# Mutational analysis of a minibinder against a fungal Myb-like domain

The surface covered by the binder is largely helical, and it mixes aromatic and aliphatic side chains with polar and charged ones. It belongs to a Myb-like domain-containing protein from Rhizophagus irregularis. The binder is a three-helix protein of 75 residues. All structures and binding outcomes described here are computational predictions, not measurements.

Target sequence: MENHQENTWPLYEEMLLFELVNEHGKKDWTLIASELAAKSFKKSSERTATNCKIKYDELFSNYYNPFIQQ

Starting binder sequence: SKKEEKEIKKLKKEAKRIKKLAKTDKKNLKKYLKEAKKIFKKAIKFKPTKESVKLEKLAFGVMFQVSGMIEQQNQ

Co-folded model of the target and the binder:
């Protein structure tokens, strides 16, 4: 049985990701991933441009509700 | 401690107020984002408990919600 690879990040990394996207925008995911890996002391293979984008989209989907009524 | 619990409750109320205000006062969204970030930074300084972690997640969620509203305005 494969240990499922949970897409779970420590909260501090999620905050770092948020800050980096806020700083660089949603376009340079390679730069975002490189800076995130450096700041969290992770290997670049654990925090790729793809992983960061997927994680950000997941967080945004979980926390942003565009249908909240006034 | 009881003092920390009171501060956590106060900060939870502040985070919920910011989320509410962001829905109706969209000209100040950047201000509300800064306020939510401050609450988060205070929250991570408490000793980790169920309640302090709940505050951290609440503040983090408000940051994302308000950030998304800012993006919506700029589209």
């Amino acid at each position: 049985m494969e240990n499922h690879q949970e897409n779970t990040w420590p909260l501090y990394e999620e905050m770092l990701l948020f800050e980096l996207v806020n700083e660089h925008g949603k376009k340079d995911w390679t730069l975002i991933a490189s800076e995130l890996a450096a700041k969290s002391f992770k290997k670049s293979s654990e925090r790729t441009a793809t992983n960061c984008k997927i994680k950000y989209d997941e967080l945004f989907s979980n926390y942003y509700n565009p249908f909240i009524q006034q | 401690s009881k003092k920390e619990e009171k501060e956590i409750k106060k900060l939870k109320k502040e985070a919920k107020r910011i989320k509410k205000l962001a829905k109706t006062d969209k000209k100040n969204l950047k201000k509300y984002l800064k306020e939510a970030k401050k609450i988060f930074k205070k929250a991570i300084k408490f000793k980790p408990t169920k309640e302090s972690v709940k505050l951290e997640k609440l503040a983090f969620g408000v940051m994302f919600q308000v950030s998304g509203m800012i993006e919506q305005q700029n589209q």

Mutations always refer to the binder, and each design is built on, and compared with, the best design so far. The starting binder has no reliably predicted position on the target.

## The third helix and its neighbours

Following L33F+E56I+G68I+M69I, the complex shows impaired predicted binding. All four new side chains are hydrophobic, one in the second helix and the rest in the third. The binder's placement remains uncertain, so no contact can account for the decline.

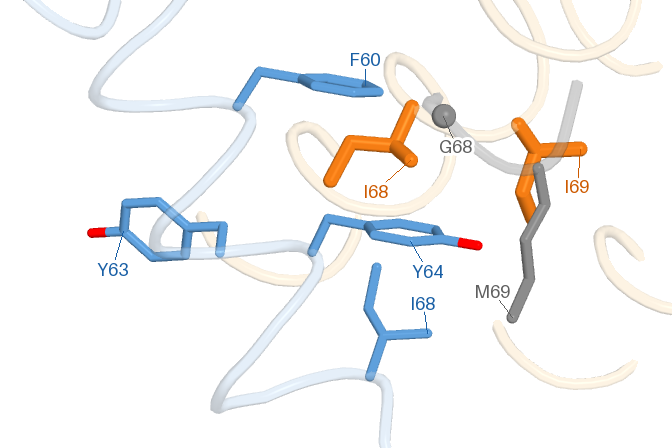
G68I and M69I are shown near target Phe60, Tyr63, Tyr64 and Ile68, with old side chains in gray, new ones in orange and target residues in blue. In every panel, a dashed line is a polar contact in that particular model; the discussion ignores those that don't recur across predictions.

The next design, K57M+E71K, hurts predicted binding. It removes a positive charge early in the third helix and reverses a negative one near its end, again without a dependable pose to interpret.

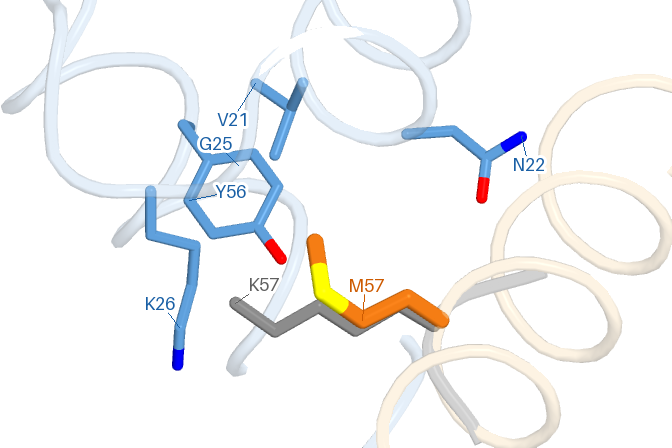
K57M is shown with target Val21, Asn22, Gly25, Lys26 and Tyr56, the old binder laid onto the new pose.

With K37R+M63F+M69W+Q72I, the modelled hold on the target is about the same. Two aromatic rings and an isoleucine in the third helix, together with a conservative exchange in the second, leave the binding mode unresolved. The mutations are not kept.

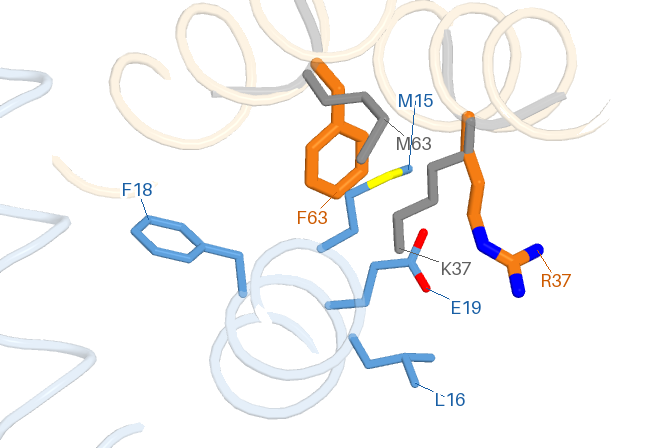
K37R and M63F appear beside target Met15, Leu16, Phe18 and Glu19, with the old binder superposed on the new pose.

The K23R+K37R+F60V+Q65M variant looks like a worse binder than the starting design in the prediction. It preserves the charges in the first two helices, while shrinking binder residue 60 and making residue 65 nonpolar. No trustworthy contacts separate these effects.

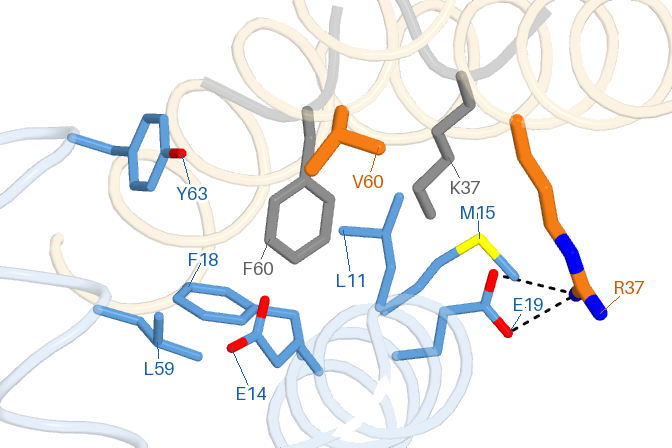
F60V and K37R are shown against target Leu11, Glu14, Met15, Phe18, Glu19, Leu59 and Tyr63.

Following L33M+Q65R, computed binding is impaired. The second helix gains a more flexible side chain and the third a positive charge, but the complex stays too poorly defined to suggest a cause.

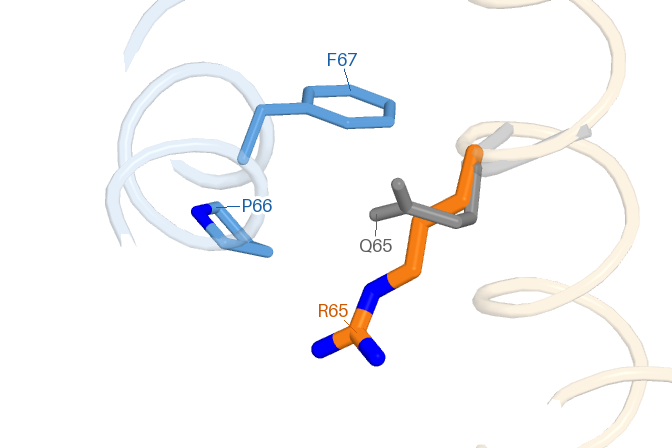
Q65R is drawn near target Pro66 and Phe67, with the old binder laid onto the new pose.

The pair K57L+F64A hurts predicted binding. It strips a charge and a large aromatic ring from the third helix, although neither loss can be tied to a particular contact.

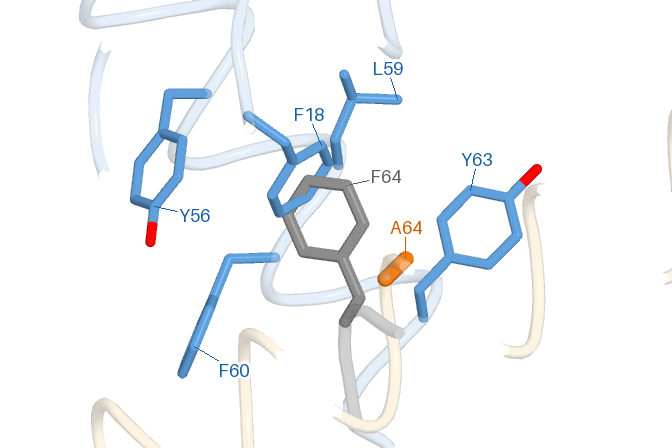
F64A is shown among target Phe18, Tyr56, Leu59, Phe60 and Tyr63.

With Q65H, the predicted hold loosens. Since this mutation stands alone, glutamine appears preferable to histidine here in the starting binder, for reasons the uncertain pose cannot supply.

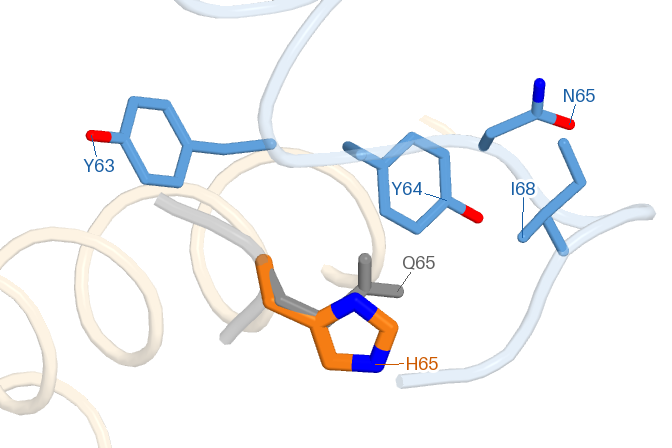
Q65H is shown beside target Tyr63, Tyr64, Asn65 and Ile68.

## The face of the third helix

The F60L+S67K variant is predicted to be a better binder than the starting design, and it becomes the best design so far. A defined pose now emerges. Binder Leu60 rests against target Glu14 and Met15, while binder Lys67 lies against target Phe18 and hydrogen-bonds to Asn22. Leucine may fit more easily than the rigid phenylalanine ring, and lysine offers what serine cannot: a long hydrocarbon stem with a hydrogen-bond donor at its tip. The gain belongs to the pair, since neither is tested alone.

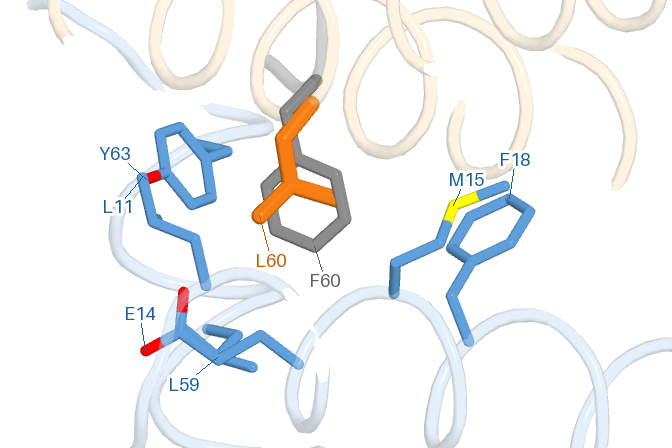
F60L is shown with target Leu11, Glu14, Met15, Phe18, Leu59 and Tyr63.

Following I44M+M69L, the complex shows improved predicted binding, and both mutations are kept. In the binder's second helix, Met44 reaches target Tyr12, where isoleucine had no persistent contact. Binder Leu69 sits against target Tyr64, which methionine only grazed. Either addition of nonpolar contact with a tyrosine ring could contribute.

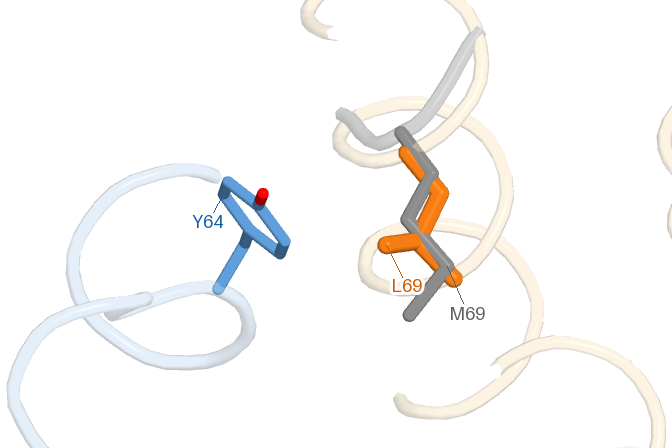
M69L is shown next to target Tyr64.

The single mutation F64I greatly hurts predicted binding. Binder Phe64 nestles among target Phe18, Tyr56, Leu59, Phe60 and Tyr63, a largely aromatic cluster. Isoleucine retains most of these neighbours but loses Tyr56, and binder Leu33 also parts from target Phe18. A new contact between binder Gln65 and target Tyr64 does not compensate. Hydrophobicity alone seems insufficient here, and the size and flatness of the ring probably matter.

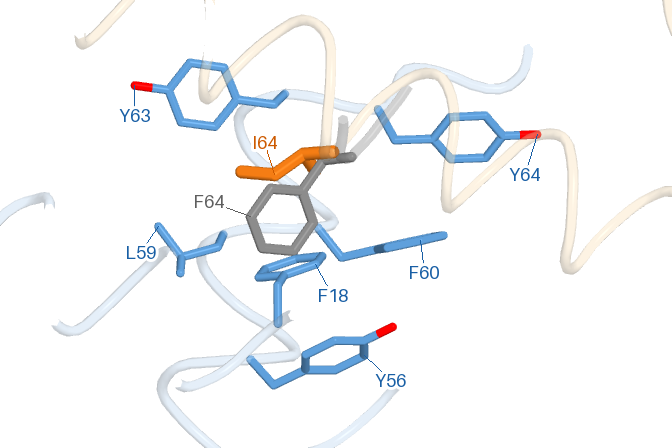
F64I is shown among target Phe18, Tyr56, Leu59, Phe60, Tyr63 and Tyr64.

## The edge around target Leu11 and Glu14

With E4D+E56A+K57R+Q72E, the modelled hold tightens, and all four are carried forward. Binder Arg57 keeps lysine's contact with target Leu11 and adds a salt bridge to Glu14 and a hydrogen bond to Tyr63. Its broad guanidinium group is well suited to engaging several partners, making it a plausible, though unproven, source of the gain. Elsewhere in the binder, residue 4 stays off the target, residue 56 still brushes target Leu11, and residue 72 retains its hydrogen bond to target Tyr64.

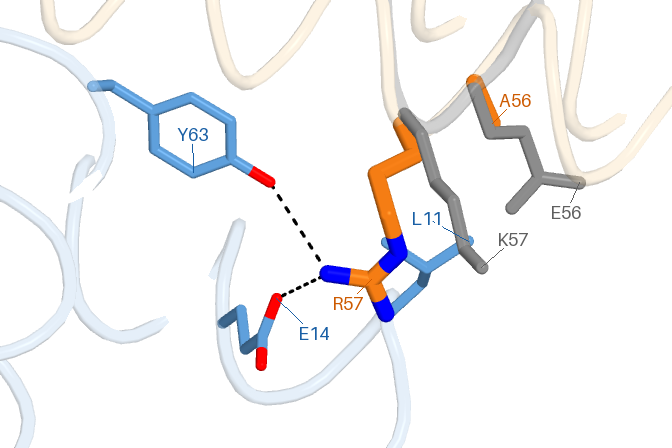
K57R and E56A are shown with target Leu11, Glu14 and Tyr63.

The K2L+K19R+F46L+V53T variant looks like a better binder in the prediction and becomes the best design so far. Binder residues 2 and 19 in the first helix, and 46 in a loop, make no lasting target contact before or after. Binder Thr53 merely skims target Leu11, as valine did. The contacts do not explain the improvement.

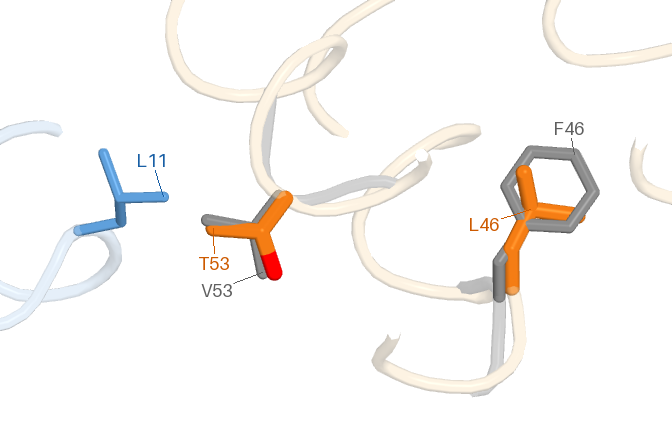
V53T and F46L are shown with target Leu11.

Following K16E+K47S+R57K+K67T, predicted binding is impaired. Binder residues 16 and 47 remain away from the target, and residue 57 lies against target Leu11 as either arginine or lysine. Binder Thr67 still touches target Phe18 but loses the hydrogen bond to Asn22, presumably because it is too short. That loss may contribute, despite a new contact between binder Lys37 and target Phe18.

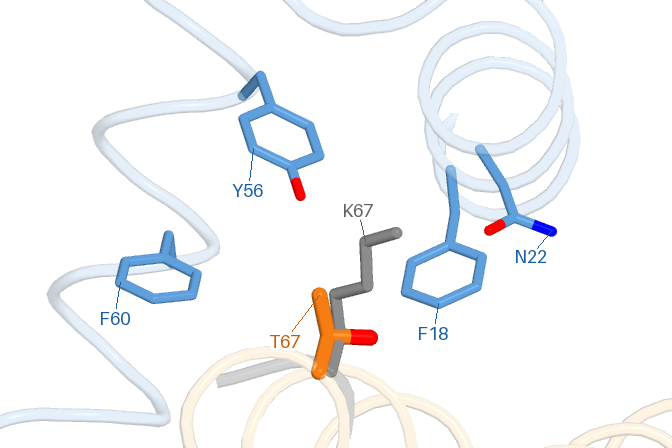
K67T is shown beside target Phe18, Asn22, Tyr56 and Phe60.

## The aromatic cluster and its rim

The combination F64M+K67R+L69Y+E71S severely hurts predicted binding. Binder Met64 meets the same target residues as phenylalanine, Arg67 preserves the contacts with target Phe18 and Asn22, and Tyr69 stays against target Tyr64. The evident loss is the salt bridge from binder Glu71 to target Lys26, which short, neutral serine cannot form. Methionine may also fill the aromatic cluster less well than a ring, since having the same neighbours need not mean an equally good fit.

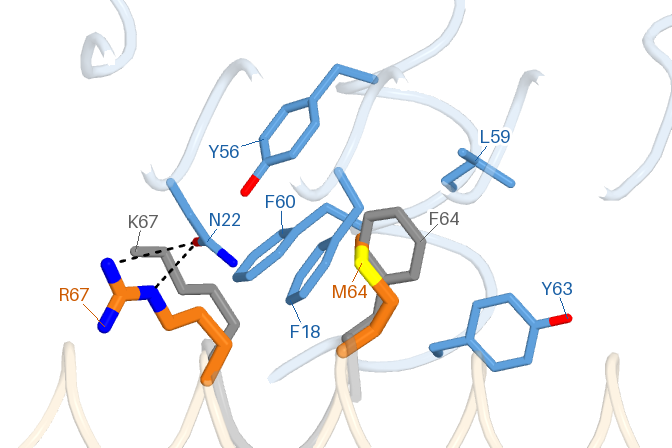
F64M and K67R are shown with target Phe18, Asn22, Tyr56, Leu59, Phe60 and Tyr63.

With V62I, the predicted hold tightens, and the mutation is retained. Neither side chain has a steady contact with the target, yet the binder's first helix now engages target Phe67: binder Arg19 and Lys23 lie against it, and Lys23 hydrogen-bonds to its backbone. Meanwhile, binder Glu72 loses its hydrogen bond to target Tyr64. The extra methylene group probably acts indirectly, perhaps by adjusting how the binder's helices sit together.

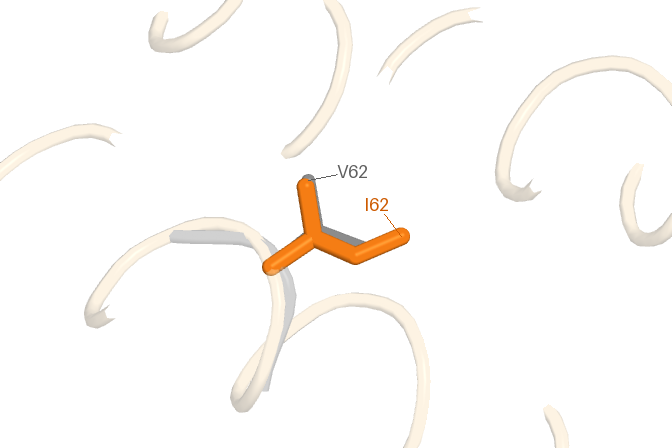
V62I is shown with no target residue close enough to be drawn.

The R19V+E71P variant is predicted to be a far worse binder than the best design so far. Binder Val19 still contacts target Phe67, but Pro71 gives up the salt bridge to target Lys26. Proline also lacks the backbone amide hydrogen that a helix needs, so it may distort the end of the third helix as well.

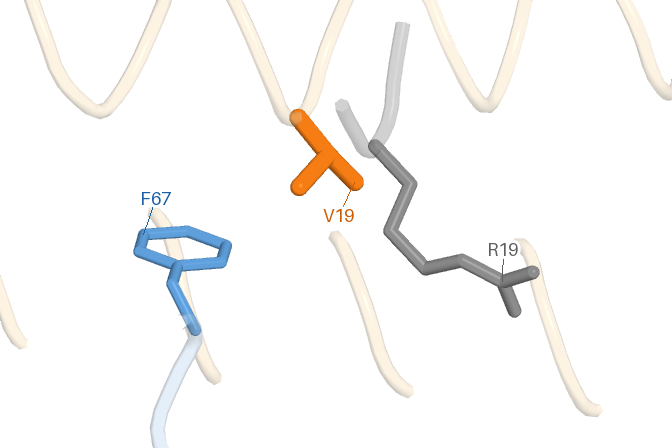
R19V is shown next to target Phe67.

Following K67L+L69P, computed binding is greatly impaired. Binder Leu67 touches target Phe18 and Tyr56 but cannot hydrogen-bond to Asn22, while Pro69 keeps target Tyr64 and loses Phe67. Further away, binder Lys23 loses its hydrogen bond to the backbone of target Phe67, and binder Lys37 loses both packing and a salt bridge with target Glu19. Such scattered losses would fit a proline-induced distortion, though the two mutations cannot be separated.

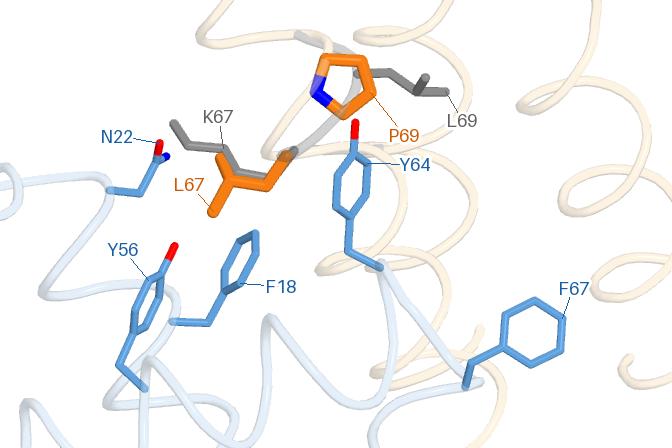
K67L and L69P are shown with target Phe18, Asn22, Tyr56, Tyr64 and Phe67.

The set G61S+Q65K+L69W+E71Q substantially hurts predicted binding. Binder Lys65 keeps glutamine's hydrogen bond to the backbone of target Tyr63 but no longer packs against Tyr63 or Phe67. Binder Trp69, Arg19 and Lys23 all lack the earlier contacts with target Phe67, and neutral Gln71 forfeits the salt bridge to target Lys26, only grazing target Phe60.

There are gains, as binder Ser61 presses on target Tyr63, Met44 reaches target Leu11, and Glu72 again hydrogen-bonds to target Tyr64. These appear too small to offset the losses at target Phe67 and Lys26.

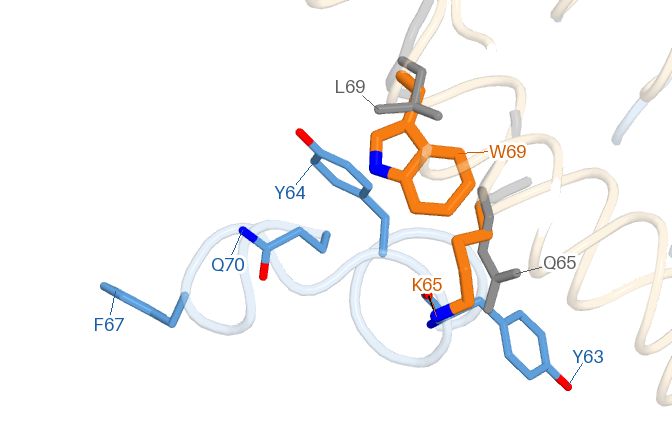
Q65K and L69W are shown with target Tyr63, Tyr64, Phe67 and Gln70.

With F64Q, the modelled hold loosens drastically, and the binder no longer has a reliable pose. A polar amide replaces the ring that sat among target Phe18, Tyr56, Leu59, Phe60 and Tyr63. Taken with the isoleucine and methionine designs, this suggests that the cluster needs a large, flat, nonpolar partner.

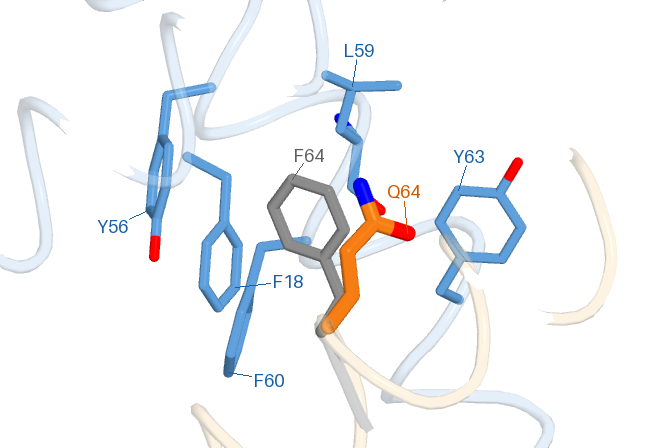
F64Q is shown among target Phe18, Tyr56, Leu59, Phe60 and Tyr63, with the variant laid onto the earlier design's pose.

## The complete interface

The best design overall is the one obtained with V62I, carrying K2L+E4D+K19R+I44M+F46L+V53T+E56A+K57R+F60L+V62I+S67K+M69L+Q72E. Its predicted binding is far better than that of the starting binder, and its interface is modelled with confidence.

Final binder sequence: SLKDEKEIKKLKKEAKRIRKLAKTDKKNLKKYLKEAKKIFKKAMKLKPTKESTKLARLALGIMFQVKGLIEEQNQ

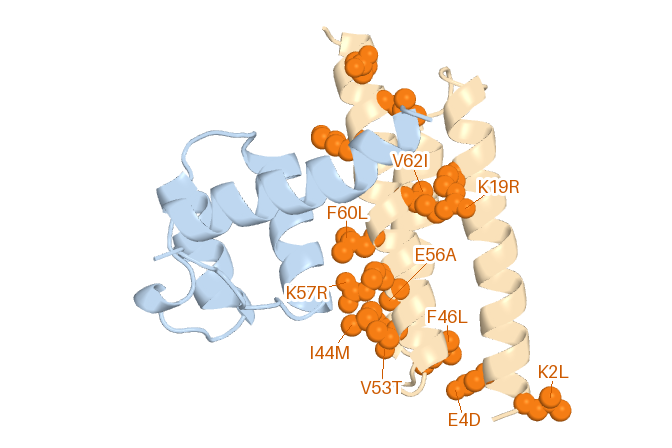
The final complex is shown with the target in pale blue, the binder in pale orange and the side chains that differ from the start as orange spheres.

The predictions favor a third helix anchored by phenylalanine at binder position 64, within the target's aromatic cluster. Beside it, nonpolar side chains (binder Leu33, Phe40, Leu60 and Met63) cover target Leu11, Met15 and Phe18. Binder Gln65 pairs with the backbone of target Tyr63 and, with Leu69, Arg19 and Lys23, surrounds target Phe67. Isoleucine at binder position 62 appears to support this arrangement indirectly.

At the rim, the predictions favor long side chains with complementary polar tips: binder Arg57 for target Glu14, Lys37 for target Glu19, Lys67 for target Asn22 and Glu71 for target Lys26. None of these pairings is tested in isolation.

The changes to avoid, on the same computed evidence, are above all smaller or polar replacements for binder Phe64. Designs that put proline in the third helix, remove the negative charge at 71, remove the long hydrogen-bond donor at 67 or place a bulky aromatic at 69 in the established interface also fare poorly, although each includes other mutations.